# Designing a helical minibinder against a PadR-family regulator: residue-by-residue review

The target is a PadR family transcriptional regulator from Pseudomonadota, possibly only one domain of it. PadR proteins are DNA-binding regulators of gene expression. The chosen site poses a mixed chemical problem. Prolines and aromatic side chains offer flat, greasy surfaces, a small patch of serine and glycine leaves the backbone within reach, and a run of arginines brings dense positive charge. A binder has to cover the first, hydrogen-bond to the second and come to terms with the third.

Nothing here was measured: the structures are predicted models, and each effect on binding is a computed interface score's estimate, not an experiment's.

Target sequence: MKMSQSGLLVLKVFLEHASAPIYGYTLMQAAGISSGTLYPLLARFEAEGLLTSAWETSDPAKAGRPRRRLYRMTAHGTRVATEVLSQLRGGVLV

Starting binder sequence: MNMKEARKEFKKLVKQHKKTIKKAFKYLKKLGAKEDMKELKTFVKDLLSVIKRTIKALKKGDLEKAKELLFNMAVMLKVAKEEFLN

The two are predicted to dock like this:
């Protein structure tokens, strides 16, 4: 799979959060990328089966904020991300 | 998609974004969602950057780059509705 630097940063953040769903805003902050870079990556990853997403179940009126989209890495996504990131480190680890 | 279709799609997406962003600011004010207001302002800044790059690609006749950026704009439109209006 072809992977940009931004894509690798996003996958790394997901691996660091293994079992917890993540908001897009949290991903932007953790990966240090803009929404214009992040969201196309998330759409691609979801289309490729690396991620799933769902609405949080909060009531906007009670929460004082809109419902947010939560992103979670699939088992397939975890395997791909682990492999891709380990391949890059292999060039550094002699 | 050809250059004429790409320019038409760009105009459509800009119009849709303007409408969605206006609704989003109104909705967030209604909710009192101060932190989300800050996020929306940053999102608009990011969107304007993508729009500027799209205009540049269209002016250069770089169809493949324009198509990529139009896809980005379309994804951002969906996100604006999902993250700020739901």
């Amino acid at each position: 799979m072809k992977m940009s630097q931004s894509g690798l940063l996003v996958l790394k953040v997901f691996l660091e959060h293994a079992s917890a769903p993540i908001y897009g805003y949290t991903l932007m902050q953790a990966a240090g990328i803009s929404s214009g870079t992040l969201y196309p990556l998330l759409a691609r990853f979801e289309a490729e089966g690396l991620l799933t997403s769902a609405w949080e179940t909060s009531d906007p009126a009670k929460a004082g904020r809109p419902r947010r989209r939560l992103y979670r890495m699939t088992a397939h996504g975890t395997r791909v991300a682990t492999e891709v990131l380990s391949q890059l480190r292999g060039g550094v680890l002699v | 998609m050809n250059m004429k279709e790409a320019r038409k799609e760009f105009k459509k997406l800009v119009k849709q974004h303007k409408k969605t962003i206006k609704k989003a600011f109104k909705y967030l004010k209604k909710l009192g969602a101060k932190e989300d207001m800050k996020e929306l302002k940053t999102f608009v800044k990011d969107l304007l950057s993508v729009i500027k790059r799209t205009i540049k690609a269209l002016k250069k006749g770089d169809l493949e780059k324009a198509k990529e950026l139009l896809f980005n704009m379309a994804v951002m439109l969906k996100v604006a509705k999902e993250e700020f209006l739901n």

The starting binder was an 86-residue bundle of three helices. From helix 1, its Y27, L28 and L31 packed on target P66, with L31 also reaching P60 and R65. The loop residue A33 packed on R65. Helix 2 placed D36 and E39 beside R68, and F43 and D46 at S35. Helix 3 laid F71, N72, V75, M76 and V79 along the target helix containing G36, Y39, P40 and A43, while E82, E83 and the terminal N86 met W55, R69 and R67. This design was the first template.

## F43L/D46L

Both substitutions were in helix 2 of the binder. F43 had packed on target S35, and D46 had packed on the same serine while hydrogen-bonding to it, including to its backbone. The mutant ranked worse, so the template stayed as it was. The model gave no reliable placement for either leucine, so new contacts cannot be read. One likely factor is that leucine cannot form the hydrogen bonds D46 had made, though the pair does not show which change mattered.

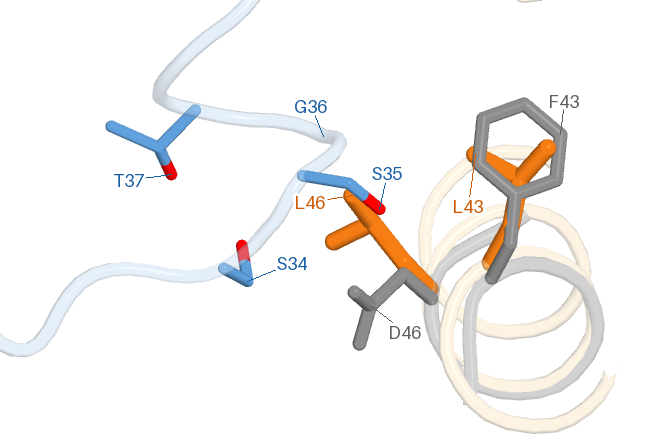
F43L and D46L laid onto the earlier design's pose, near target residues S34, S35, G36 and T37, with old side chains gray, new ones orange and target residues blue. Throughout, dashed lines are the polar contacts of just the one model drawn; the description keeps to bonds found in a majority of the models.

## D36S/E39Q

These two helix 2 substitutions each replaced an acid with a neutral polar residue. Both acids had formed salt bridges with target R68; D36 also packed on P66, and E39 on Y25. Predicted binding was improved, and both changes were carried into the template. S36 made only slight contact with R65 and P66, while Q39 kept its packing on Y25. The gain came despite the loss of two salt bridges. Perhaps the cost of stripping water from the charged groups had offset much of their benefit, but the contacts themselves do not explain it.

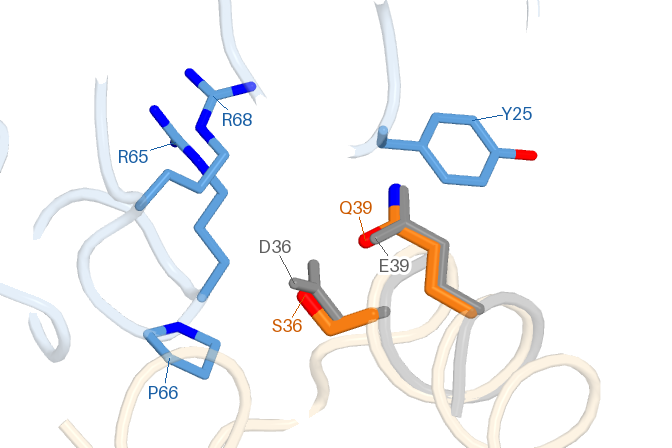
D36S and E39Q near target residues Y25, R65, P66 and R68.

## A33G/F43Y

A33, in the loop between helices 1 and 2, packed on target R65, and F43 packed on S35. The first substitution removed a methyl group; the second added a hydroxyl to an aromatic ring. Predicted affinity decreased sharply, and the template was kept. Neither new residue was confidently placed. Glycine's lack of a side chain to set against R65 may have contributed, but this mutant could not separate that from the effect of the tyrosine.

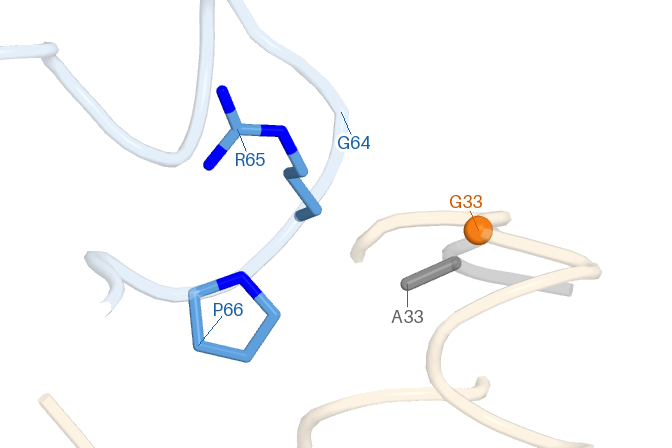
A33G near target residues G64, R65 and P66.

## E82D

E82, near the end of helix 3, packed on target W55. Aspartate kept the negative charge on a side chain one carbon shorter. Predicted binding was essentially unchanged, and the template did not move. D82 still packed on W55, which suggests that the small loss of length was tolerated.

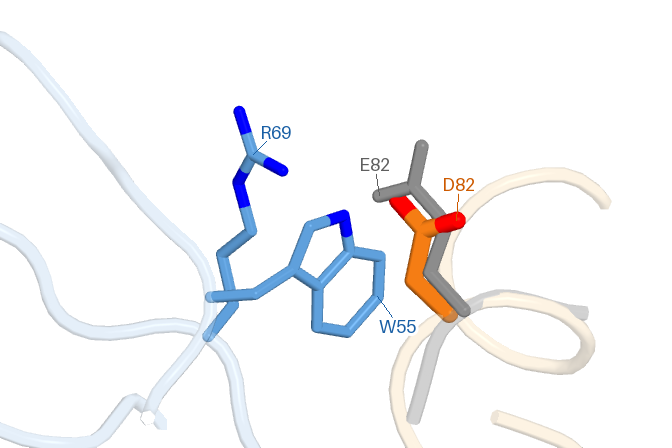
E82D near target residues W55 and R69.

## E35H/E82A

E35, at the start of helix 2, only grazed target Y25, while E82 packed on W55. The mutant ranked worse, and neither substitution was kept. Neither new side chain had a dependable position in the model. Alanine offers much less surface to W55 than glutamate or aspartate, which may be part of the reason, but the histidine was never tested apart from it.

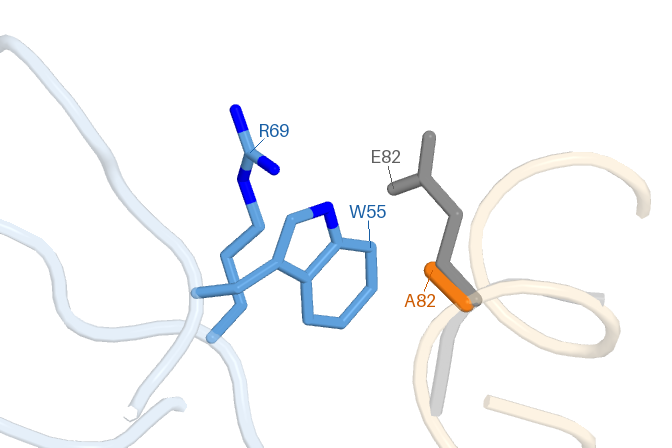
E82A near target residues W55 and R69.

## E82R/F84L

The same helix 3 position now received a positive charge, alongside a change at F84, whose ring made only marginal contact with target P66. This mutant came out level with the template, which was retained. R82 packed on W55, as glutamate had, and L84 still brushed P66. Since arginine and aspartate both maintained the tryptophan contact, the sign of the charge at position 82 appeared to matter little.

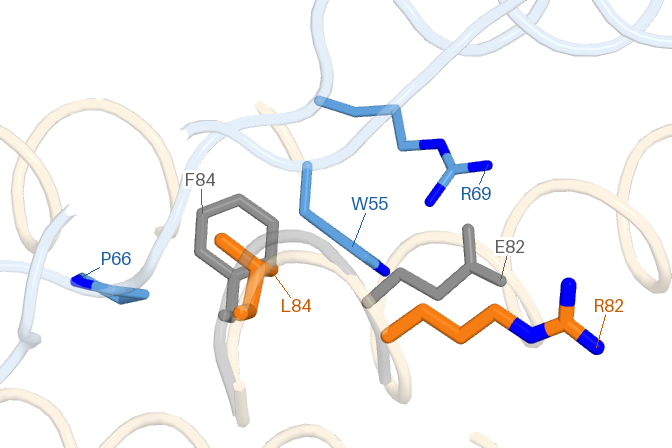
E82R and F84L near target residues W55, P66 and R69.

## D46Q/N86D

D46 hydrogen-bonded to target S35, including its backbone, and packed on S34 and S35. At the binder's C-terminus, N86 packed on W55 and paired backbone to backbone with R67. One substitution removed a charge and the other introduced one. The mutant ranked far worse, leaving the template unchanged. No trustworthy contacts were modelled for Q46 or D86. Glutamine can still hydrogen-bond, so the loss may reflect its different length or its missing charge, if position 46 was responsible at all.

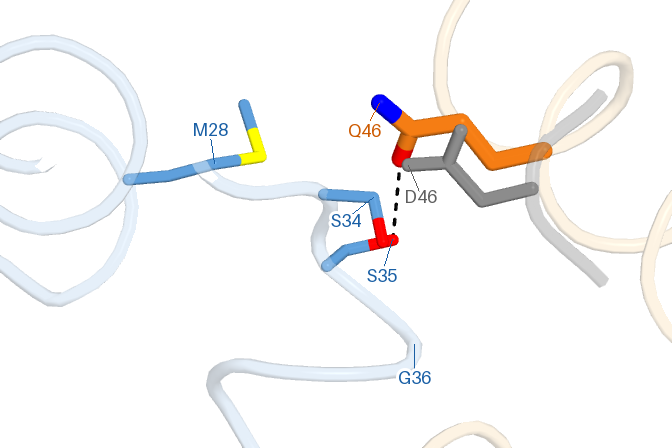
D46Q near target residues M28, S34, S35 and G36.

## M76E

M76, in the middle of helix 3, packed on target G36. This single substitution put a charged carboxylate where a nonpolar side chain had been. Predicted binding was greatly reduced, and methionine stayed in the template. The model did not settle on a position for E76. The likely reason is that a charged group is poorly suited to a close, nonpolar contact.

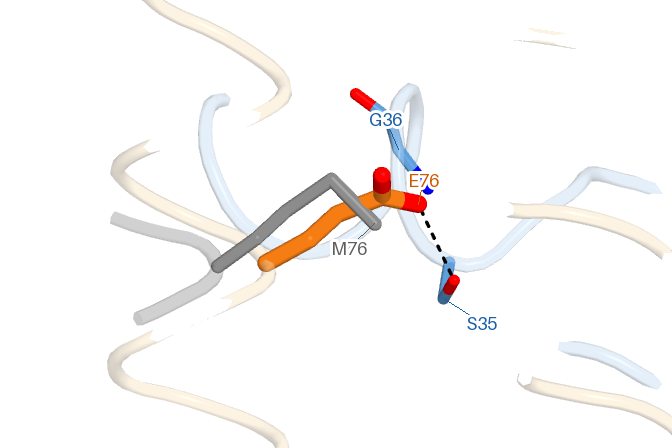
M76E near target residues S35 and G36.

## F84L

Here the leucine from the earlier E82R pair was tried alone, with E82 in place. F84 had touched P66 only lightly. The mutant ranked worse, and F84 remained. L84 touched P66 just as lightly; nearby, E83 gained packing on W55 and R69, while N86 lost its backbone pairing with R67. That lost pairing is one possible reason. The pair with E82R had held level, so the arginine may have compensated, although its contacts do not show how.

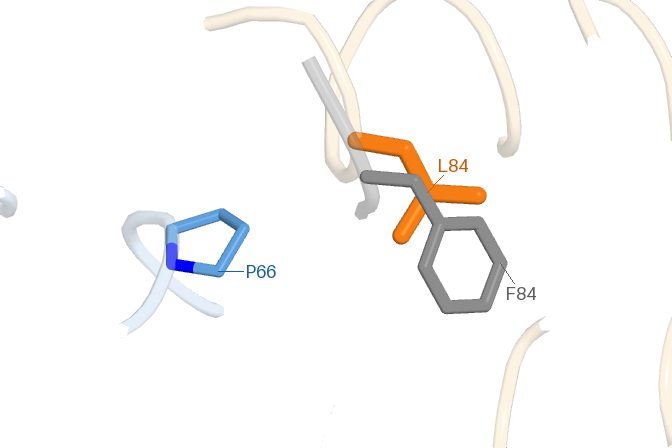
F84L near target residue P66.

## L85A

L85, close to the C-terminus, had no steady contact with the target. Alanine removed most of its greasy bulk. Predicted affinity increased, and A85 joined the template. The new residue did not touch the target either, but its neighbor did: the N86 side chain now packed on P66 and hydrogen-bonded to the backbone of R67, in place of the former backbone-to-backbone pairing. A smaller side chain at position 85 may have let the chain end settle differently.

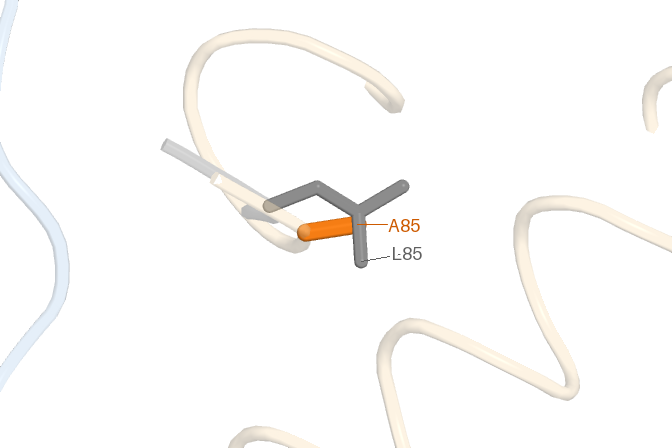
L85A, with no target residue close enough to be drawn.

## N86M

This substitution acted on the residue that had just changed its contacts. N86 packed on target P66 and hydrogen-bonded through its side chain to the backbone of R67; methionine is longer and nonpolar. The mutant ranked better, and M86 was carried forward. Yet M86 made only faint contact with R67, and the hydrogen bond was gone. The listed contacts do not account for the improvement.

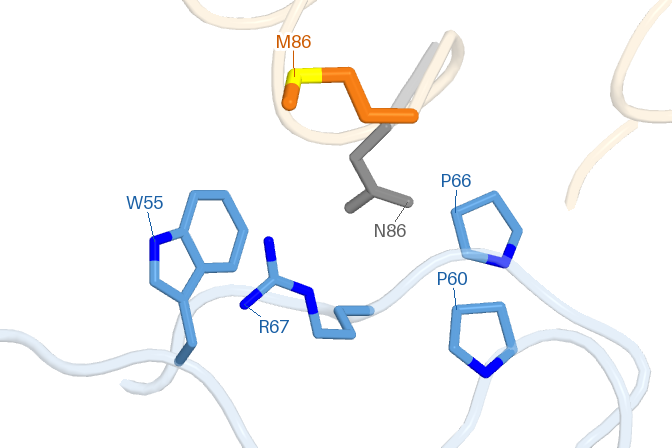
N86M near target residues W55, P60, P66 and R67.

## H17A/M73Q

Neither H17 in helix 1 nor M73 in helix 3 had steady contact with the target. The substitutions shortened one side chain and made the other polar. Predicted binding was improved, and both entered the template. A17 and Q73 also stayed clear of the target. Elsewhere, F43 gained packing on Y39, while D46 lost its packing on S34. The added aromatic contact may have helped, but how such distant changes produced it is unclear, as is the share of each.

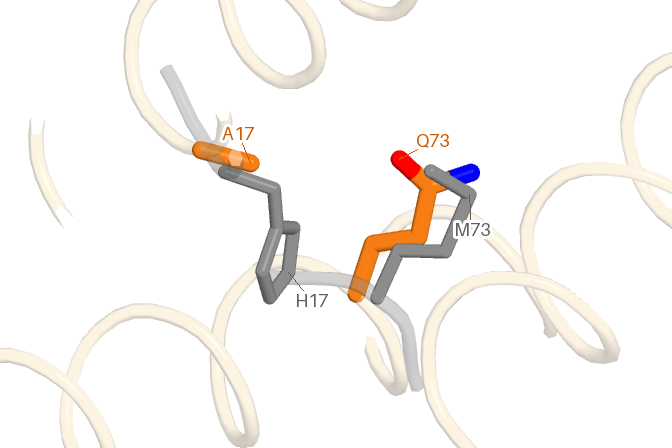
H17A and M73Q, with no target residue close enough to be drawn.

## L28I/M86L

L28 packed on target P66 from helix 1, and M86 lightly touched P66 and R67. Both substitutions exchanged one nonpolar side chain for another. The mutant ranked worse, so L28 and M86 stayed. I28 still packed on P66, but L86 had no steady contact; S36 gained packing on P66, and L31 lost its packing on P60. The weaker hold on P60 could be one cause, though the pair leaves the responsible substitution open.

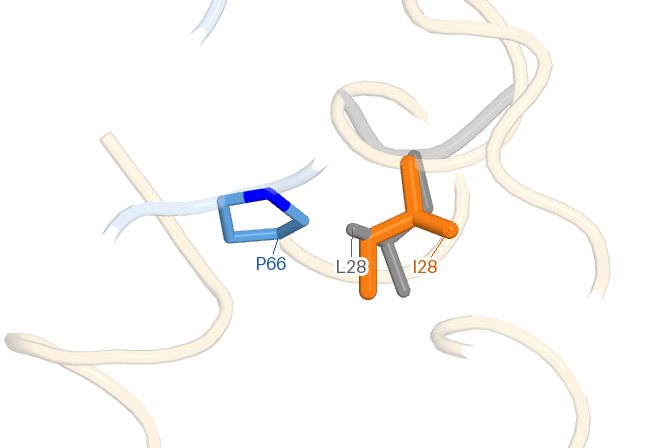
L28I near target residue P66.

## A33G

The loop glycine was now tested alone in the newer template, where A33 still packed on R65. Predicted affinity fell by a large margin, and alanine was retained. G33 only skimmed G64. L31 gained packing on G64 and S36 on P66, but E83 lost its packing on R69. With no tyrosine at position 43 this time, the loss belonged to the glycine itself, plausibly because it has no side chain to pack on R65.

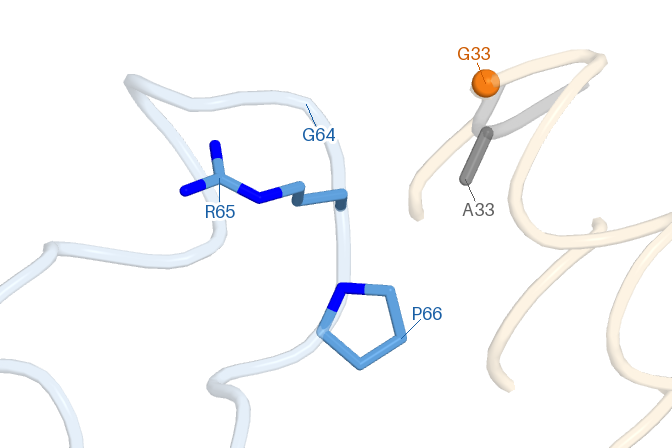
A33G near target residues G64, R65 and P66.

## N72F/M86V

N72, in helix 3, packed on target P40; M86 made slight contact with P66 and R67. The first substitution brought in a large aromatic ring, the second a shorter, branched side chain. The mutant ranked far worse, and the template was unaltered. F72 still packed on P40, S36 gained packing on P66, and V86 had no steady contact. The ring's bulk may have fitted poorly, but the contacts do not settle the matter or divide the blame.

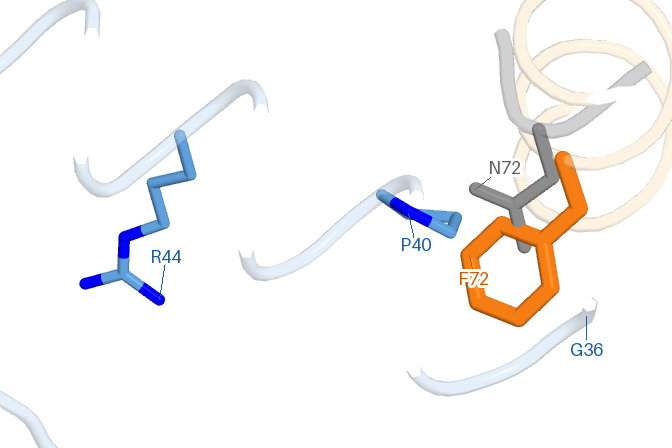
N72F near target residues G36, P40 and R44.

## A85L

This substitution restored the original leucine at position 85, now beside M86. A85 had no steady target contact. Predicted binding was much reduced, and A85 was kept. L85 had no steady contact either, so the interface offers no direct explanation. The result agreed with the earlier L85A mutant, and again suggests that greasy bulk was unfavorable here.

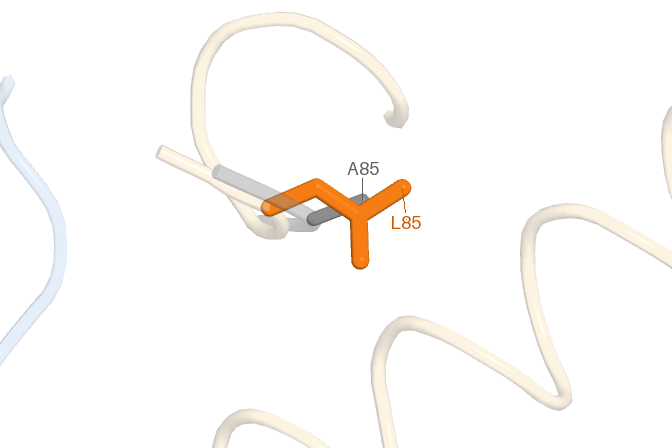
A85L, with no target residue close enough to be drawn.

## F25K/S49K

F25 in helix 1 and S49 in helix 2 both lay away from the target, without steady contact. Each was replaced by lysine, adding two positive charges to the binder. The mutant ranked better and became the template. Neither lysine gained steady contact with the target, so the interface does not explain the increase, and the pair cannot show whether one or both mattered.

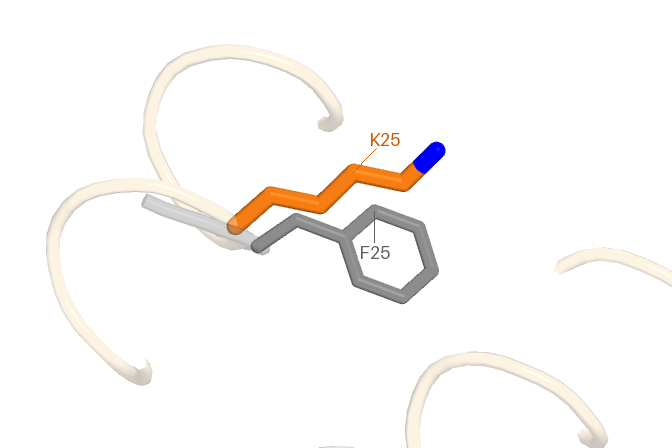
F25K, with no target residue close enough to be drawn.

## The best design overall

The F25K/S49K mutant was the best overall, and it ranked far better than the starting design. It carried H17A, F25K, D36S, E39Q, S49K, M73Q, L85A and N86M.

Final binder sequence: MNMKEARKEFKKLVKQAKKTIKKAKKYLKKLGAKESMKQLKTFVKDLLKVIKRTIKALKKGDLEKAKELLFNQAVMLKVAKEEFAM

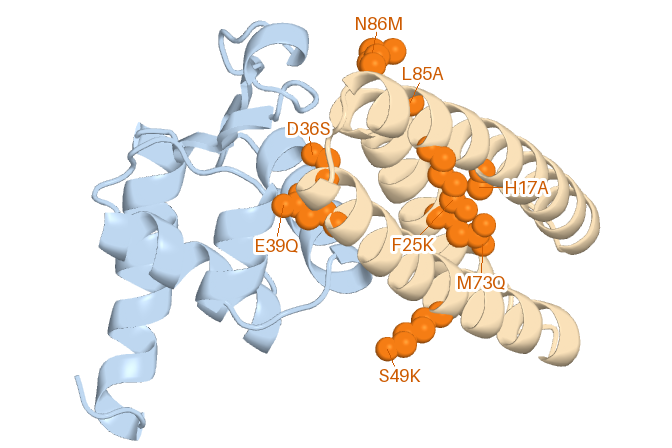
The whole final complex, with the target in pale blue, the binder in pale orange and the side chains that differ from the start as orange spheres.

## What this target wants from a binder

The predictions favored a largely nonpolar core. In the final model, Y27, L28 and L31 covered target P66, with L31 also reaching P60 and R65, while F71, V75, M76 and V79 lined the helix from S35 to R44. Of these, only L28 and M76 were varied. A charge at 76 was strongly disfavored; isoleucine at 28 kept its proline contact, but was tested only in a losing pair.

Near S35, the predictions favored keeping F43 and D46. Leucine or glutamine at 46 appeared only in losing pairs, so the case for the acid is suggestive rather than isolated. The same holds for leucine and tyrosine at 43. At position 33, the evidence is cleaner: alanine was clearly favored over glycine, which lost heavily even when tested alone.

The arginines did not reward every acid. Neutral S36 and Q39 together outranked two acids that had formed salt bridges with R68, so a salt bridge in the model is weak evidence of a gain. Opposite W55, position 82 accepted glutamate, aspartate or, beside F84L, arginine; alanine did poorly, though only alongside E35H. F84 was better left aromatic when E82 was present. E83, which hydrogen-bonded to the backbone of R69 in the final model, was never varied.

At N72, a large aromatic ring is best avoided, with the caution that it was tested only with M86V. At the chain end, the predictions favored small A85 over leucine in both directions, and methionine over asparagine at 86. Finally, changes away from the interface deserve attention: H17A/M73Q and F25K/S49K both improved predicted binding without touching the target, for reasons the contacts leave open.